Shaping a nanobody against a winged helix protein

The surface covered by the nanobody lay on a winged helix DNA-binding protein from Selenomonas. It took in the end of a helix, the loop that followed and parts of nearby helices, and it mixed acidic side chains with nonpolar ones.

Target sequence: MIMETLSTPNLSQKFIETLMLIHNNFYRQTKVPIPLNQFGVLMIVLTEEAVSITEISHILKISKQQMTTVIDKLVKNRLVQKQADINDRRRFVITLTPAGKQIIDDQNEIVRKRFTERIQHLTAAEKAKLGDAISNFNSLVEKMFAN

Starting nanobody: QVQLQESGGGLVQPGSSLRLSCAASGFTFSFYRMHWVRQAPGKGPEWVSIIRSITGRTNYATSVKGRFSISRDNPSKTLYLQMNSLRPEDSAVYYCARTNPGVRFDYGDLSPFAYRGQGTQVTVSS

The predicted pose of the binder on its target:
Amino acid sequence: MIMETLSTPNLSQKFIETLMLIHNNFYRQTKVPIPLNQFGVLMIVLTEEAVSITEISHILKISKQQMTTVIDKLVKNRLVQKQADINDRRRFVITLTPAGKQIIDDQNEIVRKRFTERIQHLTAAEKAKLGDAISNFNSLVEKMFAN
Amino acid sequence: QVQLQESGGGLVQPGSSLRLSCAASGFTFSFYRMHWVRQAPGKGPEWVSIIRSITGRTNYATSVKGRFSISRDNPSKTLYLQMNSLRPEDSAVYYCARTNPGVRFDYGDLSPFAYRGQGTQVTVSS
Repeated sequence: MIMETLSTPNLSQKFIETLMLIHNNFYRQTKVPIPLNQFGVLMIVLTEEAVSITEISHILKISKQQMTTVIDKLVKNRLVQKQADINDRRRFVITLTPAGKQIIDDQNEIVRKRFTERIQHLTAAEKAKLGDAISNFNSLVEKMFAN
Repeated sequence: QVQLQESGGGLVQPGSSLRLSCAASGFTFSFYRMHWVRQAPGKGPEWVSIIRSITGRTNYATSVKGRFSISRDNPSKTLYLQMNSLRPEDSAVYYCARTNPGVRFDYGDLSPFAYRGQGTQVTVSS
């Protein structure tokens, strides 16, 4: 079958447009007080609670040497702590400080406030439709990356 | 709406094995650390195990280390607890639970687990 799903190229383009809509309307205006690569590290550490430099470098697909440089800056600024893993003293883990958590919380609050303000432009039916669309999108993307 | 449903409990003899399951829905399962906790009648809650969302790294309470194994299957949004070499002191209601990112968990206090299921009873006969 040489003709395949006619919607695949269109769907990929719509996905790119969705990413741009989200970026332009929710993230372009944010003034995160640290570089975005450092913010990405904080979000991984928040999610995992304690995680090694090697694990973070693999998740973010950057070299361990570059990750060490990023982590050293975060430690100097007191946004994370580096400590020995209680369960394996040969390994070091990165944990989040209260200041590091505050940076993430402040950013999330900016996004939540903007969303709450903008959703008031929608009717109750449109809000329900948006909620279903988001839930369906998250579920399908999760399935796409299951493996 | 977050839902967690445990299953797989039962009445077994000491030394037996059981596998508990927890079906999750209403949230993006792969974003969250997941836990097993248990509570025996007349006792406080006891944390059993954690599995992390990104790395999959696990930790266990000393009372179950080496006998229990936590795992997850993100495609099916299911959490598991394999329990081997069961002892009478393992008898409890077992709950799967979710914490929000950044919330510190006090292993003796279930109040931070805003989301847990109804539980499944495990009884190991003496």

All structures and binding effects described here were computed, not measured. Residues are numbered sequentially along each chain, not by an antibody scheme.

In the starting model, the binder's CDR1 loop lay against target E142, CDR2 gathered around target E48, and CDR3 touched target L46. Each candidate carried replacements made in the working design, meaning the best binder so far.

The first candidate changed S to K at position 30 and G to Y at position 56. Per the model, binding moved downward from the starting design, which was kept. Binder S30 had hydrogen-bonded to target E142 through both backbone and side chain, while G56 had no stable contact. Lysine might seem a natural partner for glutamate, but the candidate could not be placed reliably, leaving its contacts unknown.

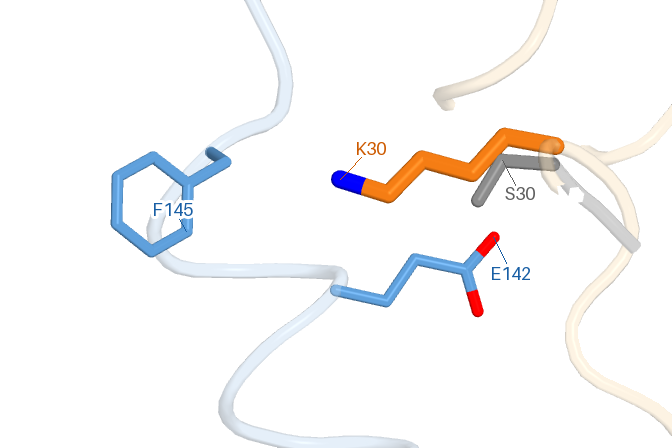
S to K at binder position 30 is shown with target E142 and F145, the old side chain in gray, the new in orange and target residues in blue. Each close-up shows one of several predicted models, with close polar atoms joined by dashes; a bond that most other predictions lack is treated as absent in the text.

The next candidate changed S to A at position 53 and Y to R at position 107. The predicted outcome was a gain in binding. Binder A53 gave up the serine's side-chain hydrogen bond to target E48 but kept the backbone one, and binder R33 now rested against that glutamate. R107 formed a hydrogen bond to target N87, where the tyrosine had lacked a lasting partner. The new contacts may have outweighed the lost hydroxyl, and both replacements entered the working design.

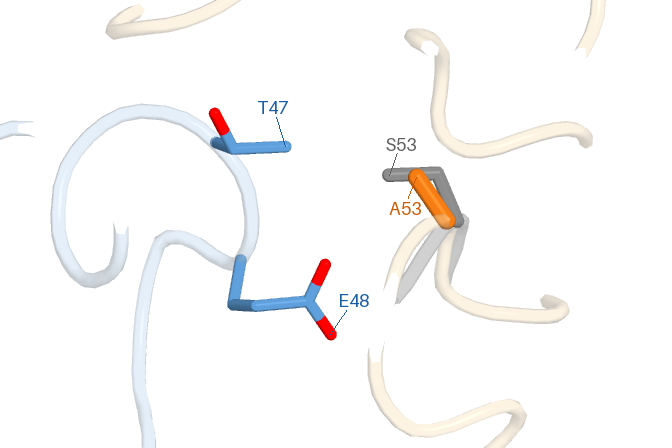
S to A at binder position 53, with target T47 and E48.

Given F to L at position 31, R to G at position 52 and R to P at position 107, the candidate was expected to fall short of the working design in binding. Position 31 only grazed target T47 with either residue. Glycine, having no side chain, lost the hydrogen bond from binder R52 to the backbone of target E48, and proline lost the bond to target N87. Binder R57 also stopped packing against target R91. Any of these losses could have contributed.

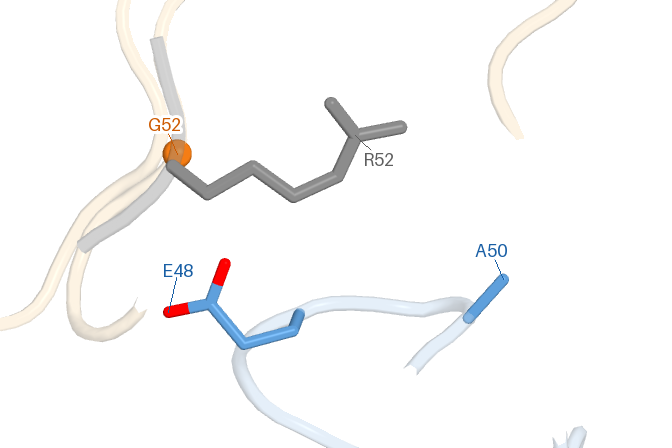
R to G at binder position 52, with target E48 and A50.

Binding was next assessed for T to H at position 55, P to Y at position 101 and F to N at position 105; this candidate was predicted to bind far less strongly than the working design. Binder T55 had hydrogen-bonded to target E48 and leaned on target E55, P101 had packed against target L46, and the F105 backbone had bonded to target E49. No dependable pose emerged. The larger rings at 55 and 101 may have crowded closely fitted sites.

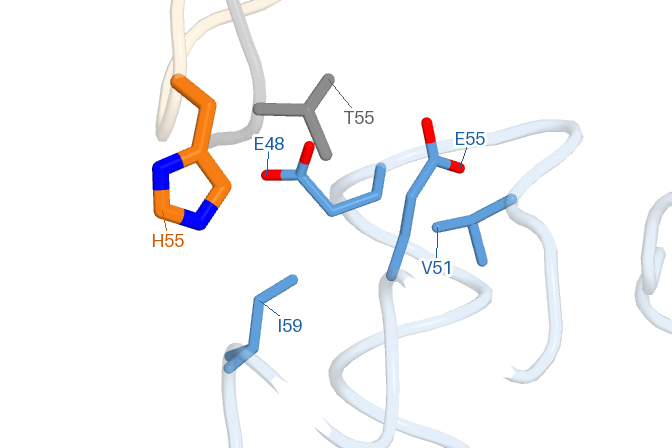
T to H at binder position 55, with target E48, V51, E55 and I59.

Relative to the working design, V to A at position 103 with R to Q at position 104 did not appreciably alter the predicted association. Both positions merely brushed target E49 before and after, suggesting that neither side chain bore much load. A backbone hydrogen bond between binder G102 and target L46 disappeared without evident net cost. The replacements were not carried forward.

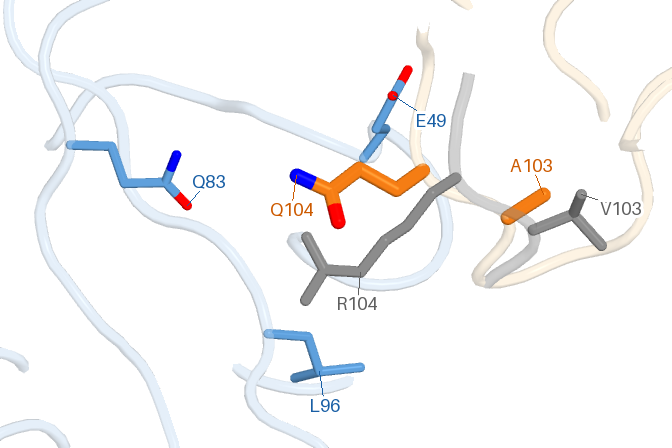
R to Q at binder position 104 and V to A at 103, with target E49, Q83 and L96.

The combination of R to G at position 52, N to D at position 100 and R to P at position 104 could be called a loser for predicted binding. Glycine again removed the hydrogen bond to the backbone of target E48. Position 100 stayed out of steady contact, and 104 remained marginal. Binder R57 lost its packing against target R91, and binder N59 and R107 lost their contacts with target N87, so the disturbance seemed to spread beyond the replaced residues.

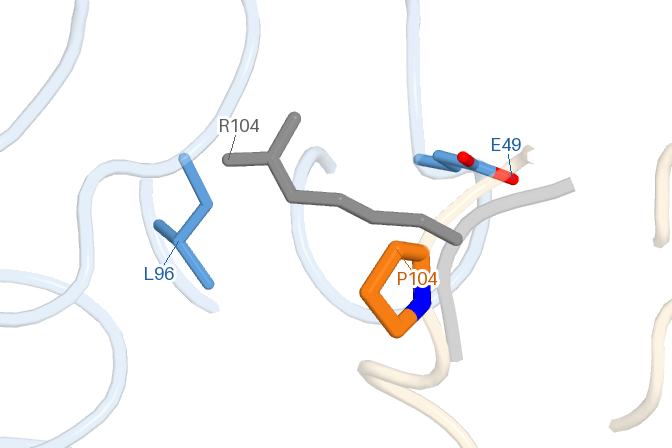
R to P at binder position 104, with target E49 and L96.

After R to K at position 52 and P to G at position 112, modelled binding moved upward from the working design. Binder R52 had hydrogen-bonded to the backbone of target E48; K52 bonded to the backbones of both target E48 and A50 and also packed against E48. Its compact ammonium group plausibly fitted better among the backbone carbonyls there. Position 112 made no stable contact either way, although an effect on loop shape could not be excluded. Both replacements were carried forward.

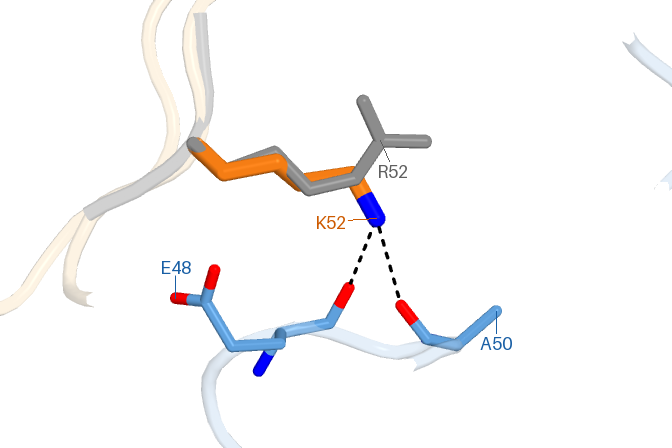
R to K at binder position 52, with target E48 and A50.

The computed outcome of S to R at position 30, I to M at position 54 and R to Q at position 57 was a large loss of binding. Binder S30 had bonded to target E142, I54 had nestled among target I44, T47, E48 and I59, and R57 had formed a salt bridge with target E55. Glutamine removed a positive charge that had sat near target R91, but it could not preserve that salt bridge. With no trustworthy pose, the damage could not be apportioned.

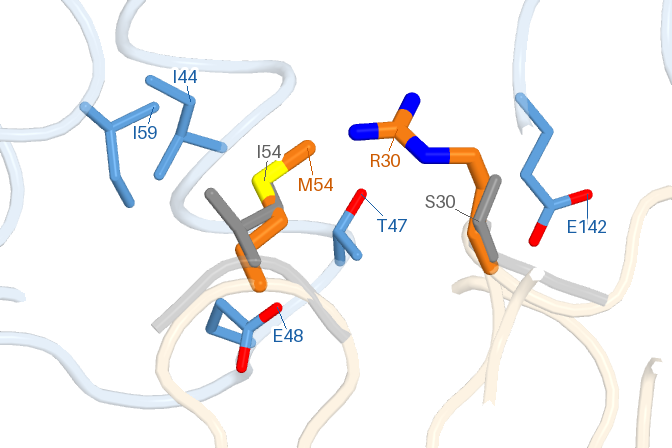
I to M at binder position 54 and S to R at 30, with target I44, T47, E48, I59 and E142.

Given F to N at position 31 and G to K at position 102, binding was expected to fall far short of the working design. Position 31 still only grazed target T47, but K102 lost the glycine's backbone-to-backbone hydrogen bond with target L46. Binder P101 also came off L46, and F105 lost its bond to target E49. A new bond from binder R33 to the target L46 backbone did not compensate. The pattern suggested that a side chain at 102 displaced this stretch of CDR3.

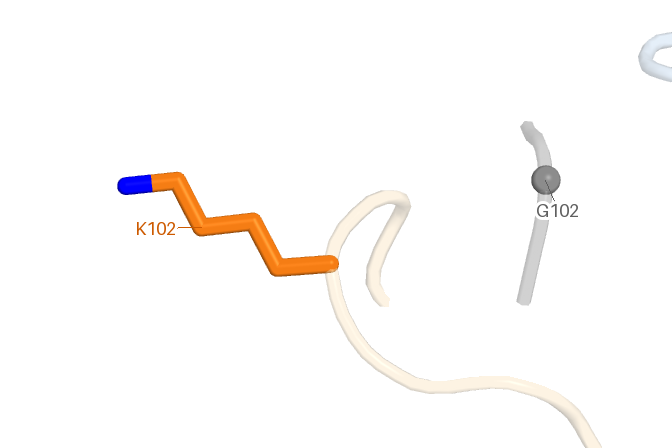
G to K at binder position 102, with the old binder laid onto the new pose and no target residue close enough to draw.

With K to R at position 52 and R to E at position 104, the candidate was predicted to bind less strongly than the working design. Binder R52 still lay against target E48 but lacked the lysine's hydrogen bonds to the target backbone. E104 brushed target E49, bringing like charges near each other. Hydrogen bonds from binder N59 to target N87 and from binder G102 to target L46 also vanished. Either replacement could have been responsible.

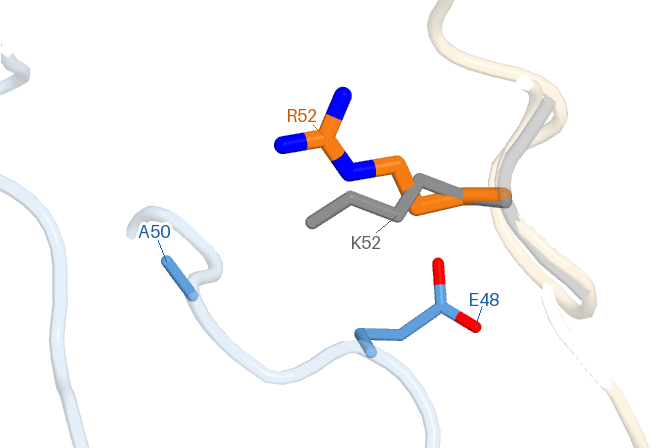
K to R at binder position 52, with target E48 and A50.

Relative to the working design, S to Q at position 30 with R to Y at position 104 weakened the modelled association. Binder Q30 retained the backbone bond and packing with target E142 but lost the side-chain hydrogen bond, perhaps because glutamine was too long to make it. Y104 gained packing against target E49, while binder G102 lost its bond to target L46. The added aromatic contact apparently did not repay the losses.

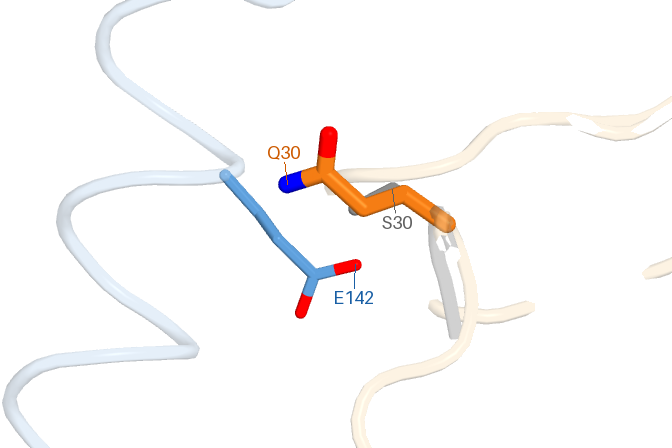
S to Q at binder position 30, with target E142.

The combination of N to D at position 100, D to N at position 109 and F to L at position 113 could be called a winner for predicted binding. None of these CDR3 positions held a steady contact with the target before or after, so the contacts did not explain the gain. An indirect effect on loop conformation was possible. All three replacements joined the working design.

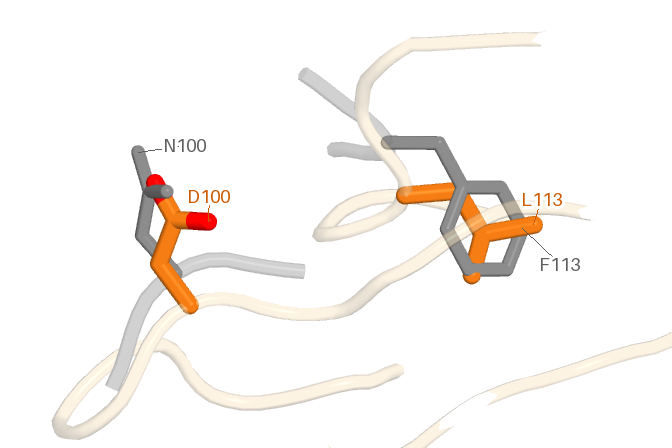
N to D at binder position 100 and F to L at 113, with no target residue close enough to draw.

Per the model, binding after T to N at position 28, G to W at position 102 and R to N at position 104 moved sharply downward. Binder N28 kept a hydrogen bond to target N138 but shifted its packing from target E142 to N138. W102 bonded through its backbone to target K101 instead of L46, and N104 lost touch with target E49. Binder S30 also lost its backbone bond and packing with target E142. The bulky tryptophan may have shifted the binder, though both loops had been altered at once.

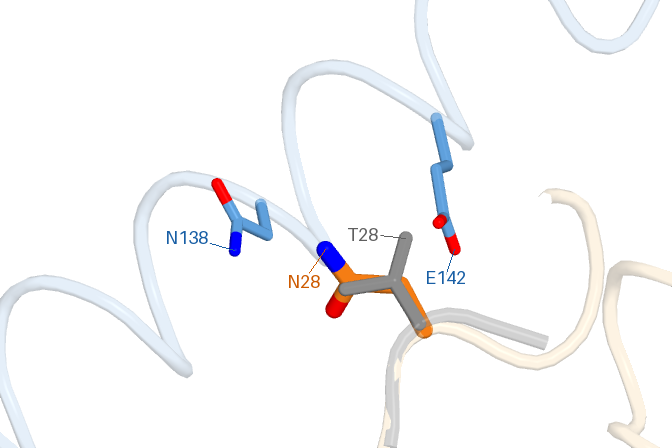
T to N at binder position 28, with target N138 and E142.

The predicted outcome of K to R at position 52, I to L at position 54 and N to D at position 109 was a loss of binding. Binder L54 preserved the isoleucine's contacts, and position 109 still had no stable partner. R52, however, only skimmed target E48 and N87, without the lysine's hydrogen bonds to the target backbone. Position 52 was therefore the likeliest cause, although it was not tested alone.

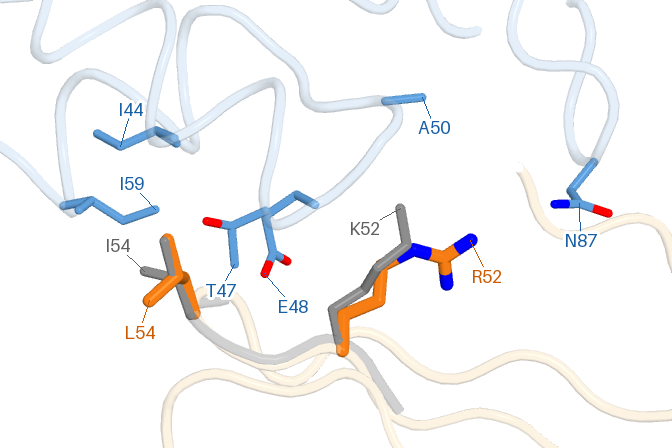
I to L at binder position 54 and K to R at 52, with target I44, T47, E48, A50, I59 and N87.

Given K to R at position 52, G to P at position 112 and L to F at position 113, all returns to starting residues, binding was expected to fall short of the working design. Positions 112 and 113 remained without steady contacts, while binder R52 made only glancing contact with target E48 and A50. Since arginine and lysine carry the same charge, the difference at this site seemed to be one of geometry.

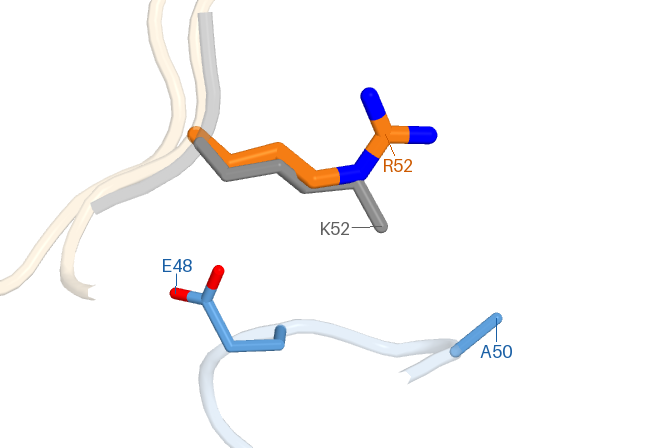
K to R at binder position 52, with target E48 and A50.

A candidate with I to R at position 54 and T to R at position 55 was predicted to bind far less strongly than the working design. Binder I54 had packed against a patch that included target I44 and I59, and T55 had hydrogen-bonded to target E48 through backbone and side chain. The model found no convincing placement for the candidate. Nearby glutamates might have favored arginines, but added charge seemed a poor substitute for nonpolar packing and a well-placed hydroxyl.

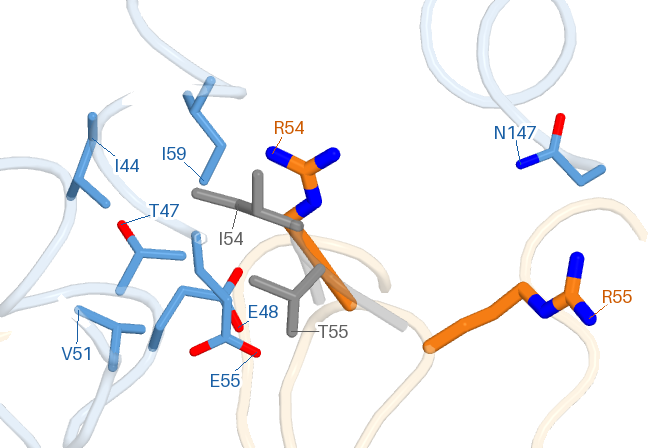
I to R at binder position 54 and T to R at 55, with target I44, T47, E48, V51, E55, I59 and N147.

Relative to the working design, F to S at position 29 with G to D at position 102 weakened the computed association. Binder S29 gained a backbone hydrogen bond to target E142, which the phenylalanine had scarcely touched. D102 lost the backbone bond with target L46 and only brushed target L46 and K101. Positive, aromatic and negative residues at 102 had now all accompanied losses, suggesting a need for glycine's small size or backbone freedom.

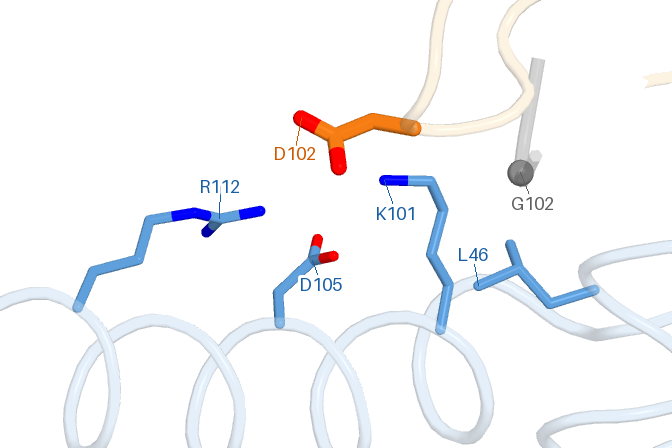
G to D at binder position 102, with target L46, K101, D105 and R112.

The best design overall thus carried K52, A53, D100, R107, N109, G112 and L113. It was predicted to bind far better than the starting nanobody, and its interface was modelled with confidence.

Final nanobody: QVQLQESGGGLVQPGSSLRLSCAASGFTFSFYRMHWVRQAPGKGPEWVSIIKAITGRTNYATSVKGRFSISRDNPSKTLYLQMNSLRPEDSAVYYCARTDPGVRFDRGNLSGLAYRGQGTQVTVSS

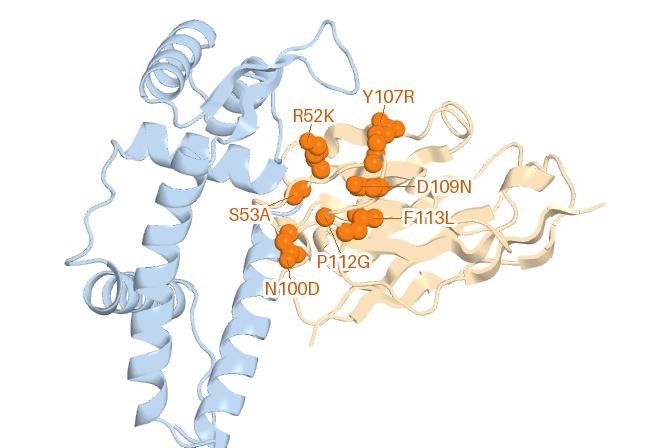
The whole final complex is shown with the target in pale blue, the binder in pale orange and side chains that differ from the start as orange spheres.

Taken together, the predictions favored a binder that surrounded target E48 and its neighbors with well-fitted hydrogen bond donors. In CDR2 this meant lysine at 52 for the backbones of target E48 and A50, a branched nonpolar residue at 54 against target I44 and I59, and threonine at 55 for E48 itself. Alanine sufficed at 53, where the backbone made the bond. Binder R33 and R57 supplied salt bridges to target E49 and E55, respectively.

Around that center, the predictions favored small hydroxyl-bearing residues at binder positions 28 and 30, facing target N138 and E142, and proline and glycine at 101 and 102 against target L46, with the backbone of 105 reaching target E49. The retained replacements at 100, 107, 109, 112 and 113 had no steady contacts in the final interface, so their individual worth remained uncertain. Although replacements were always tested in groups, the predictions argued against long side chains at 30, glycine or arginine at 52, bulky or charged substitutes at 54 and 55, and giving up glycine at 102. Acidic as this surface was, they favored close fit over simply adding positive charge.